The target is an immunity protein 35 domain-containing protein from Bifidobacterium.

Target sequence: MDIHEAIKLAEQVYPNMGVFGAAQNDVAWIFGLDFKTAENHPSEVGLPQIAVDKQDGSIHQLTPGTDAFWHYMTPDTEEVPLSSL

Starting nanobody, numbered sequentially along the chain: DVQLVESGGGLVQPGGSLRLSCAYSGSIDSVLKVDWYRQAPGKERELVAGIEFDDDTGADSTNYADSVKGRFTISRDSAKNTVYLQMNSLKPEDTAVYYCNALILKRGFWRFYWGQGTQVTVSS

A model of the two together, with the target as the first chain:
Amino acid sequence: MDIHEAIKLAEQVYPNMGVFGAAQNDVAWIFGLDFKTAENHPSEVGLPQIAVDKQDGSIHQLTPGTDAFWHYMTPDTEEVPLSSL
Amino acid sequence: DVQLVESGGGLVQPGGSLRLSCAYSGSIDSVLKVDWYRQAPGKERELVAGIEFDDDTGADSTNYADSVKGRFTISRDSAKNTVYLQMNSLKPEDTAVYYCNALILKRGFWRFYWGQGTQVTVSS
């Protein structure tokens, strides 16, 4: 799936949030999310970082220490400029 | 910004020792993990050793590639924001560029950062 499909899936799960940071690797799109009403990012501590699986579109919260975090956070992860969204 | 600086590489005879350092600095909220990778000419980059930080217990988790177990030791000095790779009993097949890779929280977003690398050459 492309990045715009992934953002749409993320916004369905987090309808009051938008993407303030983006990255990708071979297995996932990775997004940092913040409230759409926020003027500055990050607006607070503990905001979600998620992976959208490129194969099945499943959404996983990237919490350090979890299996999902280690599966989707790979060293080959590359930044995606927000201007390209 | 975040900077990773490797040092300690050089030319050493077989059986010798080197200690690599990876110093991290800049706008860093947290460091979760630092790994050492290496890449020899014509080969794929490979994981050499890794350390996951456990600041709560101080009992960090370490892991090693089979080819370096018993010879290499990864450690950190949190006061110096530095991770070390002690390399003993070096062999010609350890010749490579060594890179540190750190998983760092910056402004609410976890990302991997890479250093520029340091050359290790093991030759008579």
């Amino acid at each position: 799936m492309d990045i715009h499909e992934a953002i749409k899936l993320a916004e369905q799960v987090y309808p009051n949030m938008g993407v303030f940071g983006a990255a990708q690797n071979d297995v996932a799109w990775i997004f940092g999310l913040d409230f759409k009403t926020a003027e500055n990012h990050p607006s607070e501590v503990g905001l979600p970082q998620i992976a959208v699986d490129k194969q099945d579109g499943s959404i996983h919260q990237l919490t350090p220490g979890t299996d999902a975090f280690w599966h989707y956070m790979t060293p080959d992860t590359e930044e995606v400029p927000l201007s390209s969204l | 910004d975040v900077q990773l600086v490797e040092s300690g590489g050089g030319l050493v005879q077989p059986g010798g020792s080197l200690r690599l350092s990876c110093a991290y600095s800049g706008s860093i909220d947290s460091v979760l993990k630092v790994d050492w990778y290496r890449q020899a000419p014509g080969k794929e980059r490979e994981l050499v050793a890794g350390i996951e930080f456990d600041d709560d217990t101080g009992a960090d988790s370490t892991n090693y590639a089979d080819s370096v177990k018993g010879r290499f030791t990864i450690s950190r000095d949190s006061a110096k924001n530095t991770v070390y790779l002690q390399m003993n009993s070096l062999k010609p097949e350890d010749t490579a560029v060594y890179y540190c890779n750190a998983l760092i929280l910056k402004r609410g977003f976890w990302r991997f950062y890479w250093g520029q690398g340091t050359q290790v050459t093991v030759s008579s």

All structures and binding effects described here were predicted by computation, and none was measured.

## Mutant 1: L103F

For L103F, the predicted effect on binding was unfavorable. In CDR3 of the parent, the best design at any given stage, Leu103 lay against the target's helical residues Phe69 and Trp70. Phenylalanine kept Phe69 but traded Trp70 for Met73, suggesting that a rigid ring fitted this surface less well than leucine.

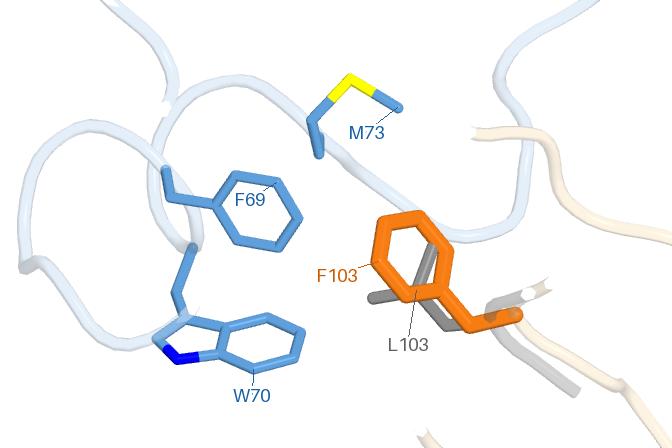
L103F beside the target's Phe69, Trp70 and Met73, with the old side chain gray, the new one orange and target residues blue. Dashes in these pictures mark polar contacts in a single prediction; the text counts only contacts that most of the models share.

## Mutant 2: L103Y/G108L

The L103Y/G108L mutant was predicted to bind far less tightly than the parent. Tyr103 retained the target's Phe69 and Trp70, while Leu108 in CDR3 reached the target's Leu47 where glycine had only grazed the surface. The binder's Phe109 and Phe112 also gained contacts. Nothing in these additions explained the loss, although a ring at 103 was again a suspect.

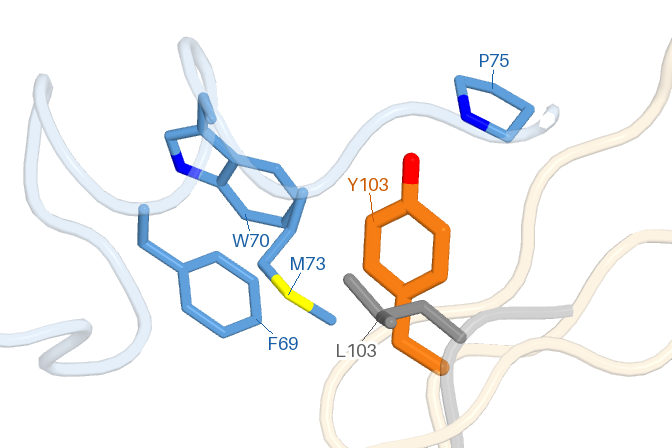
L103Y with the target's Phe69, Trp70, Met73 and Pro75.

## Mutant 3: W110T

W110T yielded a binder with a much weaker predicted grip. Trp110 in CDR3 had rested against the target's Pro64 and Phe69. Threonine preserved the backbone hydrogen bond to the target's Gln49 but lost Pro64, and the binder's Leu32 came away from the target's helix. The large indole probably both covered nonpolar surface and supported neighboring contacts.

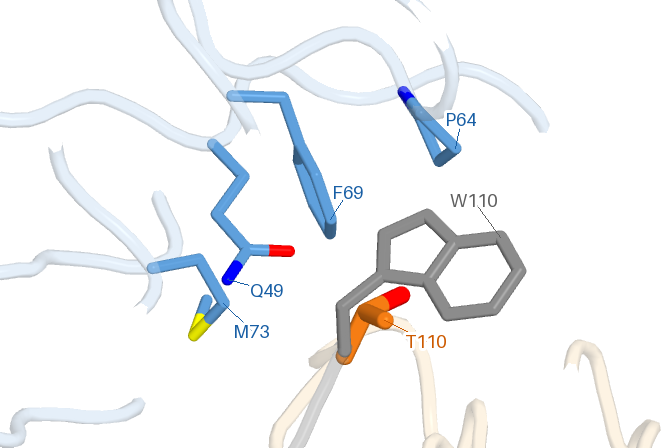
W110T with the target's Gln49, Pro64, Phe69 and Met73.

## Mutant 4: L32M/R107V

Given L32M/R107V, the mutant was expected to roughly equal the parent in binding. Met32 in CDR1 kept leucine's contacts with the target's Phe69 and Trp70 and added Pro64. In CDR3, Val107 replaced arginine's hydrogen bond to the target's His41 backbone with nonpolar contact at Pro42. Either both changes mattered little or their effects canceled.

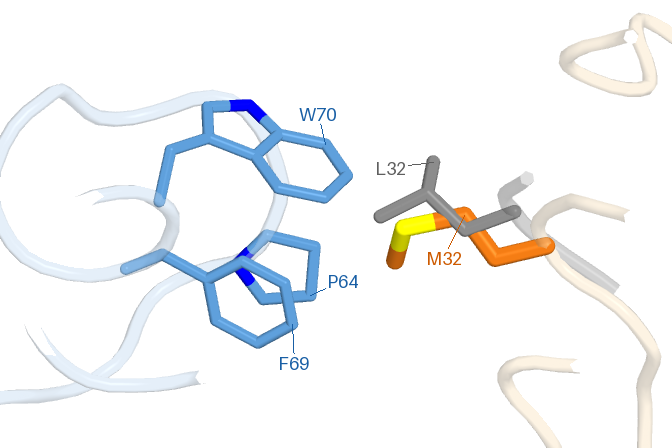
L32M with the target's Pro64, Phe69 and Trp70.

## Mutant 5: G108L/F109Y

The computed verdict on G108L/F109Y was neutral. Leu108 again met the target's Leu47. Phe109 had nestled against the target's strands at Gly21, Ala22, Ala23, Ile30, Phe31, Gly32 and Gln49, where small residues leave room for a ring. Tyrosine kept only Gly21, Gly32 and Gln49 of these, but added Phe20 and a hydrogen bond to Glu79, which may have compensated.

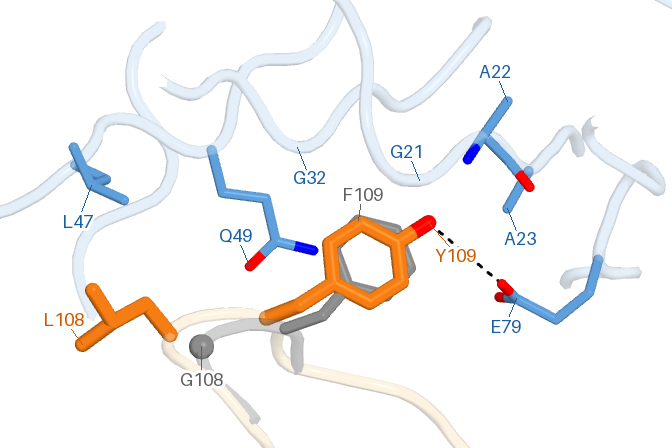
G108L and F109Y with the target's Gly21, Gly32, Leu47, Gln49 and Glu79.

## Mutant 6: L32D/K33R

The L32D/K33R mutant was predicted to bind about as well as the parent. Asp32 gave up leucine's close contact with the target's helix and merely brushed Pro64 and Trp70. Its CDR1 neighbor Arg33 lay against the target's Trp70, as lysine had. Arginine stacks well on aromatic rings and may have offset the loss, but it was not tested alone.

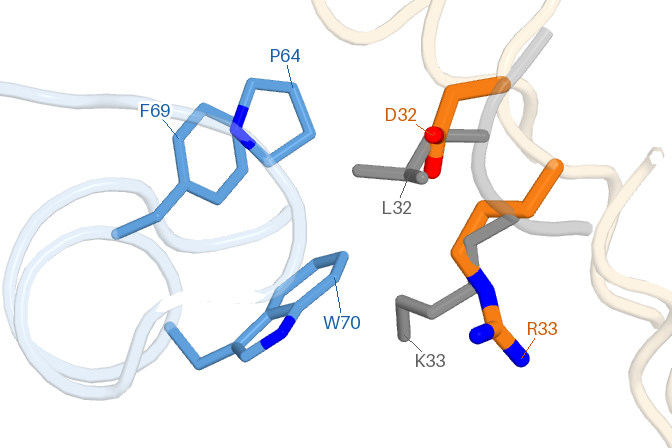
L32D and K33R with the target's Pro64, Phe69 and Trp70.

## Mutant 7: L103F/F109P

L103F/F109P produced a binder predicted to hold the target far less firmly. The complex could not be modeled reliably, so the new contacts were unknown. L103F had already been unfavorable alone, and proline at 109 probably added to the damage by removing the ring from the target's strands and constraining the CDR3 backbone.

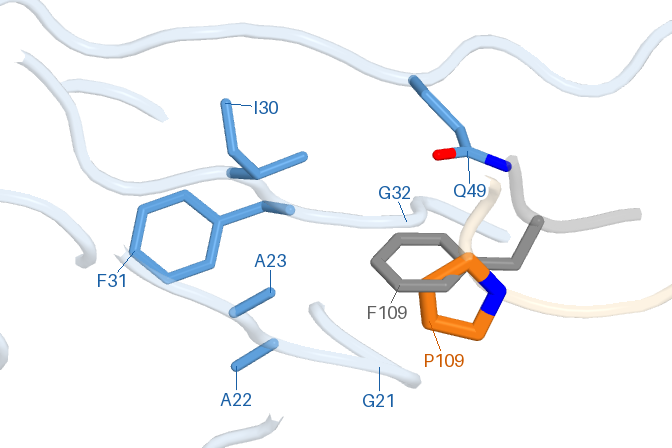
F109P with the target's Gly21, Ala22, Ile30, Gly32 and Gln49.

## Mutant 8: E52Q/F112Y

With E52Q/F112Y, the mutant was expected to surpass the parent in binding. In CDR2, uncharged Gln52 settled against the target's Trp70, which glutamate had scarcely reached. Tyr112 in CDR3 kept phenylalanine's contacts with the target's Met73, Thr74 and Pro75 and added a hydrogen bond to the Met73 backbone. The binder's Phe109 also gained the target's Phe20. Either mutation could have been responsible, and both were carried forward.

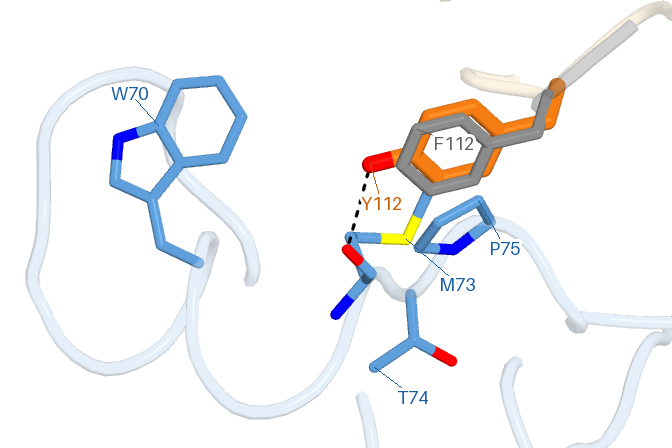
F112Y with the target's Trp70, Met73, Thr74 and Pro75.

## Mutant 9: G108H

For G108H, the predicted effect on binding was neutral. Glycine had skimmed the target's Phe20, Leu47 and Gln49, whereas histidine made firmer contact with Leu47. The site evidently had room for a side chain, but reaching Leu47 seemed to offer little, and the parent was retained.

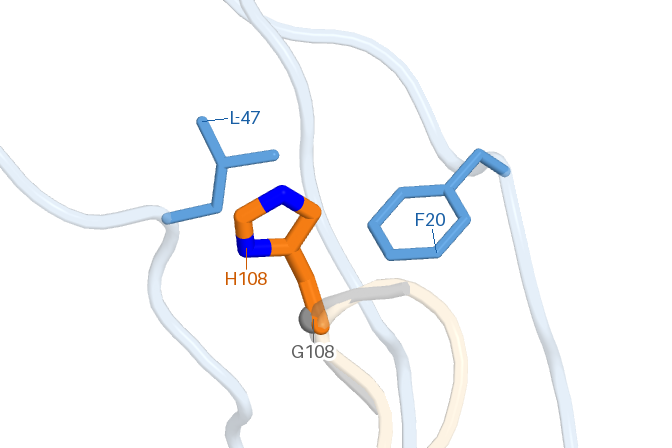
G108H with the target's Phe20 and Leu47.

## Mutant 10: L32G

The L32G mutant was predicted to bind less tightly than the parent. Leucine had touched the target's Phe69 and Trp70, and glycine made no lasting contact. Since aspartate had been tolerated alongside K33R despite little contact, added flexibility in CDR1 may have mattered as well as lost packing.

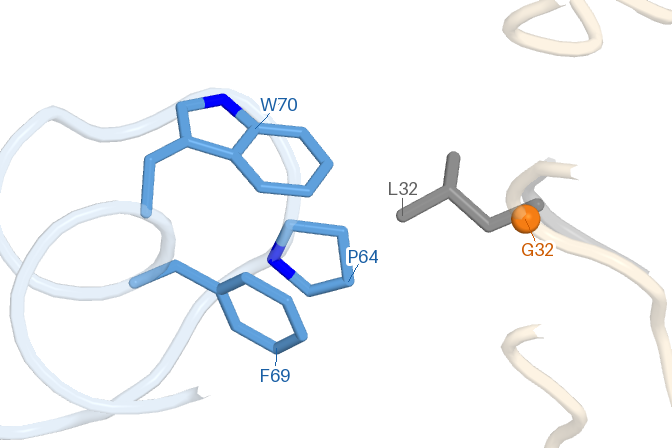
L32G with the target's Pro64, Phe69 and Trp70.

## Mutant 11: Q52W/L103I

Q52W/L103I gave a binder with a much looser predicted hold. Trp52 still contacted the target's Trp70, and Ile103 still contacted Phe69 and Trp70, but the binder's Lys33 lost Trp70. The bulky indole may have displaced the lysine, or isoleucine's branch near the backbone may have fitted poorly.

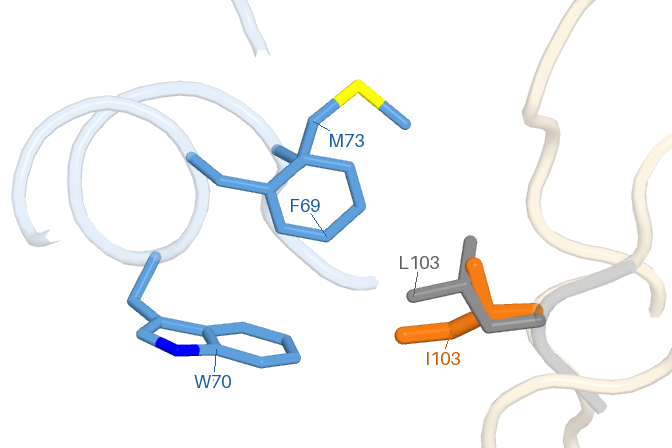
L103I with the target's Phe69, Trp70 and Met73.

## Mutant 12: F109I/Y112I

Given F109I/Y112I, the mutant was expected to fall short of the parent in binding. Of the target's strand residues around position 109, isoleucine reached only Phe20 and Gln49. Ile112 lost the target's Met73 and Thr74, along with the hydrogen bond, and lay against Pro75 and Thr77. The binder's Trp110 also lost packing with the target's Gln49. The poorly filled site at 109 was a plausible cause, though not an isolated one.

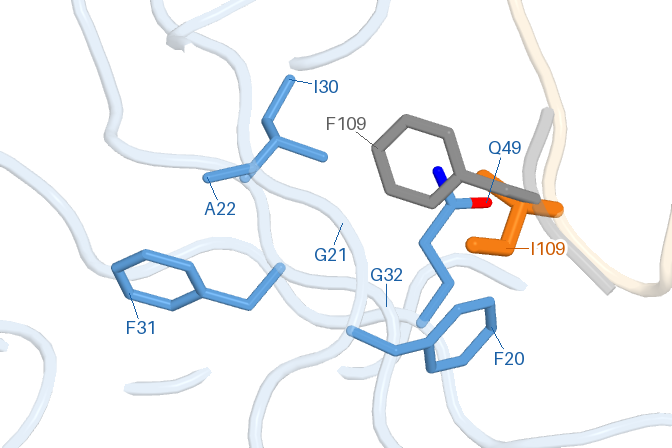
F109I with the target's Phe20, Gly21, Ile30, Gly32 and Gln49.

## Mutant 13: L32P/F109L

The computed verdict on L32P/F109L was strongly unfavorable, and no dependable binding arrangement emerged. Proline could have distorted CDR1 beside the target's Phe69 and Trp70, while leucine lacked the flat ring that had fitted against the target's strands. Their separate effects remained unknown.

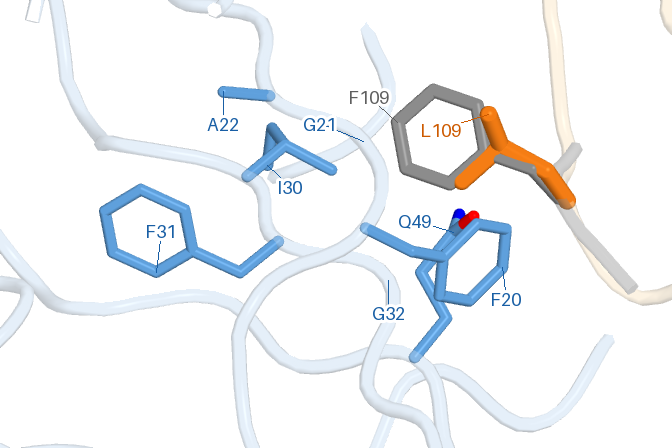
F109L with the target's Phe20, Gly21, Ile30, Gly32 and Gln49.

## Mutant 14: L32F

The L32F mutant was predicted to bind more tightly than the parent. Phenylalanine kept the target's Trp70 and exchanged Phe69 for Pro64, which the binder's Leu103 now also reached. Meanwhile the binder's Tyr37 and Gln52 lost the target's Pro75 and Trp70, respectively. Aromatic rings pack well against proline and tryptophan, and that fit apparently outweighed the losses. L32F was carried forward.

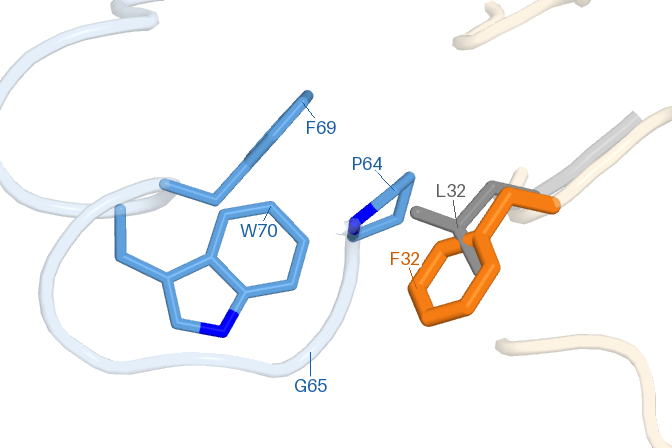
L32F with the target's Pro64, Gly65, Phe69 and Trp70.

## Mutant 15: D29T

D29T yielded a binder predicted to grip the target about as firmly as the parent. Neither aspartate nor threonine made persistent target contact from this CDR1 position, which probably explained why removing the charge mattered little. The mutation was not kept.

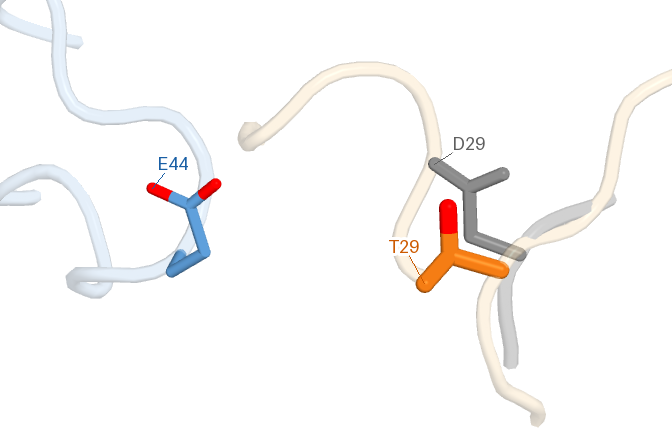
D29T with the target's Glu44.

## Mutant 16: N101L/L103V

With N101L/L103V, predicted binding fell far short of the parent's. Leu101 in CDR3 pressed against the target's Pro75, which asparagine had only grazed. Val103 retained the target's Phe69 but lost Pro64 and Trp70. Valine was probably too short for this site, although losing the polar amide at 101 could also have contributed.

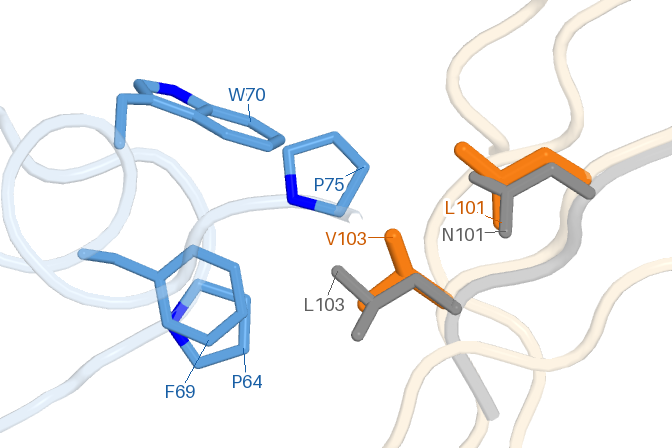
N101L and L103V with the target's Pro64, Phe69, Trp70 and Pro75.

## Mutant 17: G108H/Y112V

For G108H/Y112V, the predicted effect on binding was favorable. His108 now lay against the target's loop residues Pro42 and Val45. Val112 gave up the target's Met73 and Thr74, including the hydrogen bond, and sat on Pro75 and Thr77. The binder's Phe32, Tyr37 and Gln52 gained the target's Phe69, Pro75 and Trp70, respectively, while Leu103 lost Pro64 and Trp70.

The smaller residue at 112 may have let the interface resettle. However, G108H had been neutral only in an earlier parent and with different contacts, so valine could not take sole credit. Both mutations were carried forward.

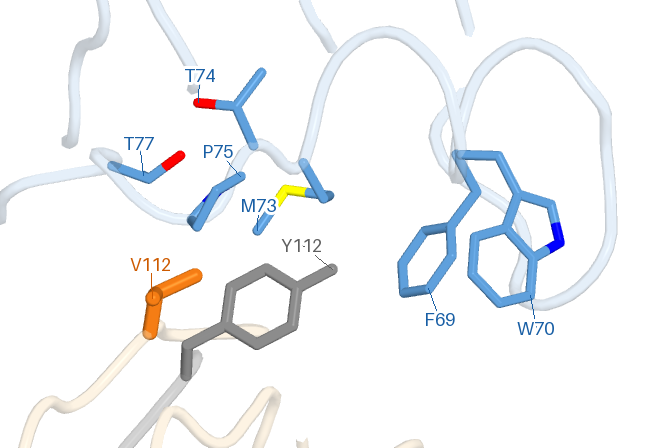
Y112V with the target's Met73, Thr74, Pro75 and Thr77.

## Mutant 18: F32Y/L103D

The F32Y/L103D mutant was predicted to bind less tightly than the parent. Tyr32 formed a hydrogen bond to the target's Gly65 backbone but lost Trp70. Asp103 kept the target's Phe69 and lost Met73. The binder's Arg107 and His108 both left the target's Pro42, with His108 also trading Val45 for Leu47. Placing a carboxylate against nonpolar surface was a likely cost, though tyrosine may have shared the blame.

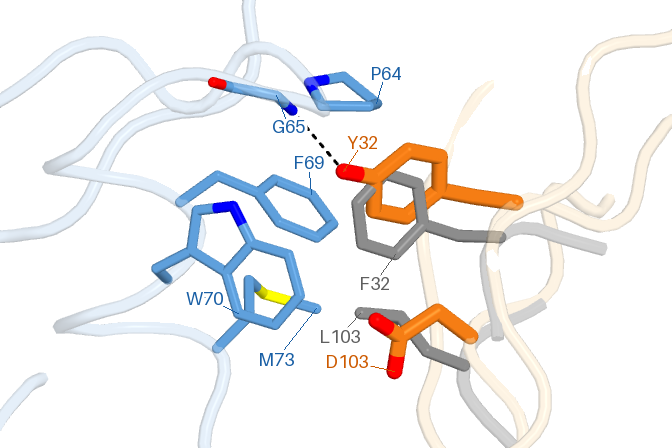
F32Y and L103D with the target's Gly65, Phe69, Trp70 and Met73.

## Mutant 19: W110Y/V112F

W110Y/V112F produced a binder with a much weaker predicted grip. Tyr110 kept the target's Pro64 and Phe69 and the backbone hydrogen bond to Gln49, but no longer packed against Gln49. Phe112 returned to the target's Met73 and Thr74 and left Thr77. The binder's Leu103 regained the target's Trp70, while Phe32, Tyr37 and Gln52 lost the contacts acquired in mutant 17. Both the smaller ring at 110 and the restored bulk at 112 may have disturbed the fit.

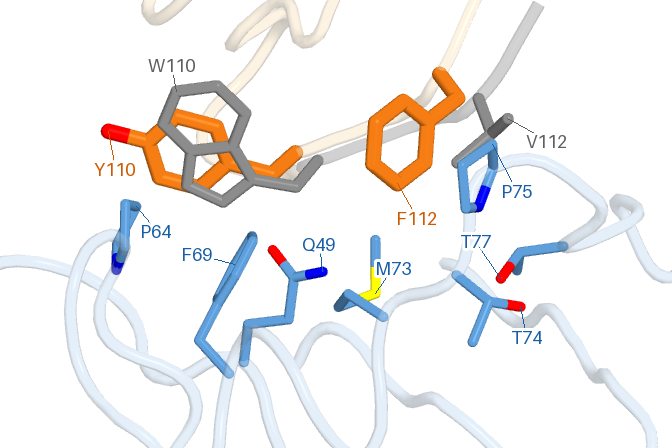
W110Y and V112F with the target's Gln49, Pro64, Phe69, Met73 and Pro75.

## The final design and the target's preferences

The best design was mutant 17, which differed from the start by L32F/E52Q/G108H/F112V. It was predicted to bind far better than the starting nanobody, and its interface was modeled with confidence.

Final sequence: DVQLVESGGGLVQPGGSLRLSCAYSGSIDSVFKVDWYRQAPGKERELVAGIQFDDDTGADSTNYADSVKGRFTISRDSAKNTVYLQMNSLKPEDTAVYYCNALILKRHFWRVYWGQGTQVTVSS

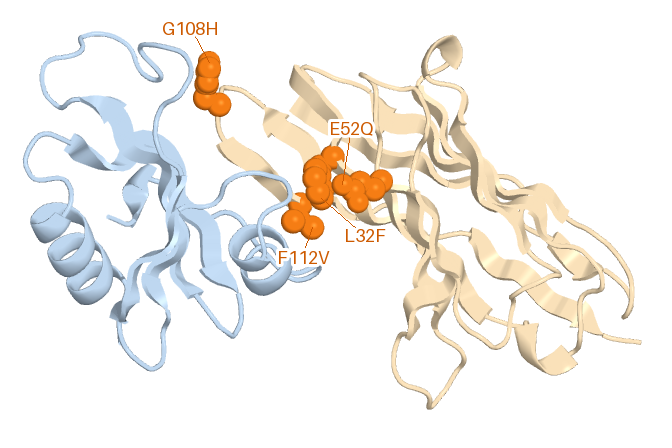
The final complex, with the target pale blue, the binder pale orange and side chains that differ from the start as orange spheres.

The predictions favored a binder anchored by aromatic residues in CDR3: Phe109 against the target's strands around Gly21 and Gly32, and Trp110 against Gln49, Pro64 and Phe69. Tyrosine was tolerated at 109 in one pairing. Around the target's Phe69 and Trp70, they favored phenylalanine at binder position 32 and leucine at 103, with Lys33 and Gln52 alongside. His108 against the target's Pro42 and Val45 was favored together with Val112 against Pro75 and Thr77.

The final model also held polar links that were never tested directly. The binder's Arg45 and Arg111 formed salt bridges with the target's Asp76 and Glu79, respectively, and its Asn101 and Trp114 hydrogen-bonded to the target's Pro75 backbone.

The predictions argued against shrinking Trp110, removing the ring at 109, placing glycine or proline at 32, or replacing Leu103 with aromatic, beta-branched or acidic residues, although much of this evidence came from double mutants. Overall, they favored nonpolar side chains shaped to each site, and added contacts alone did not ensure better predicted binding.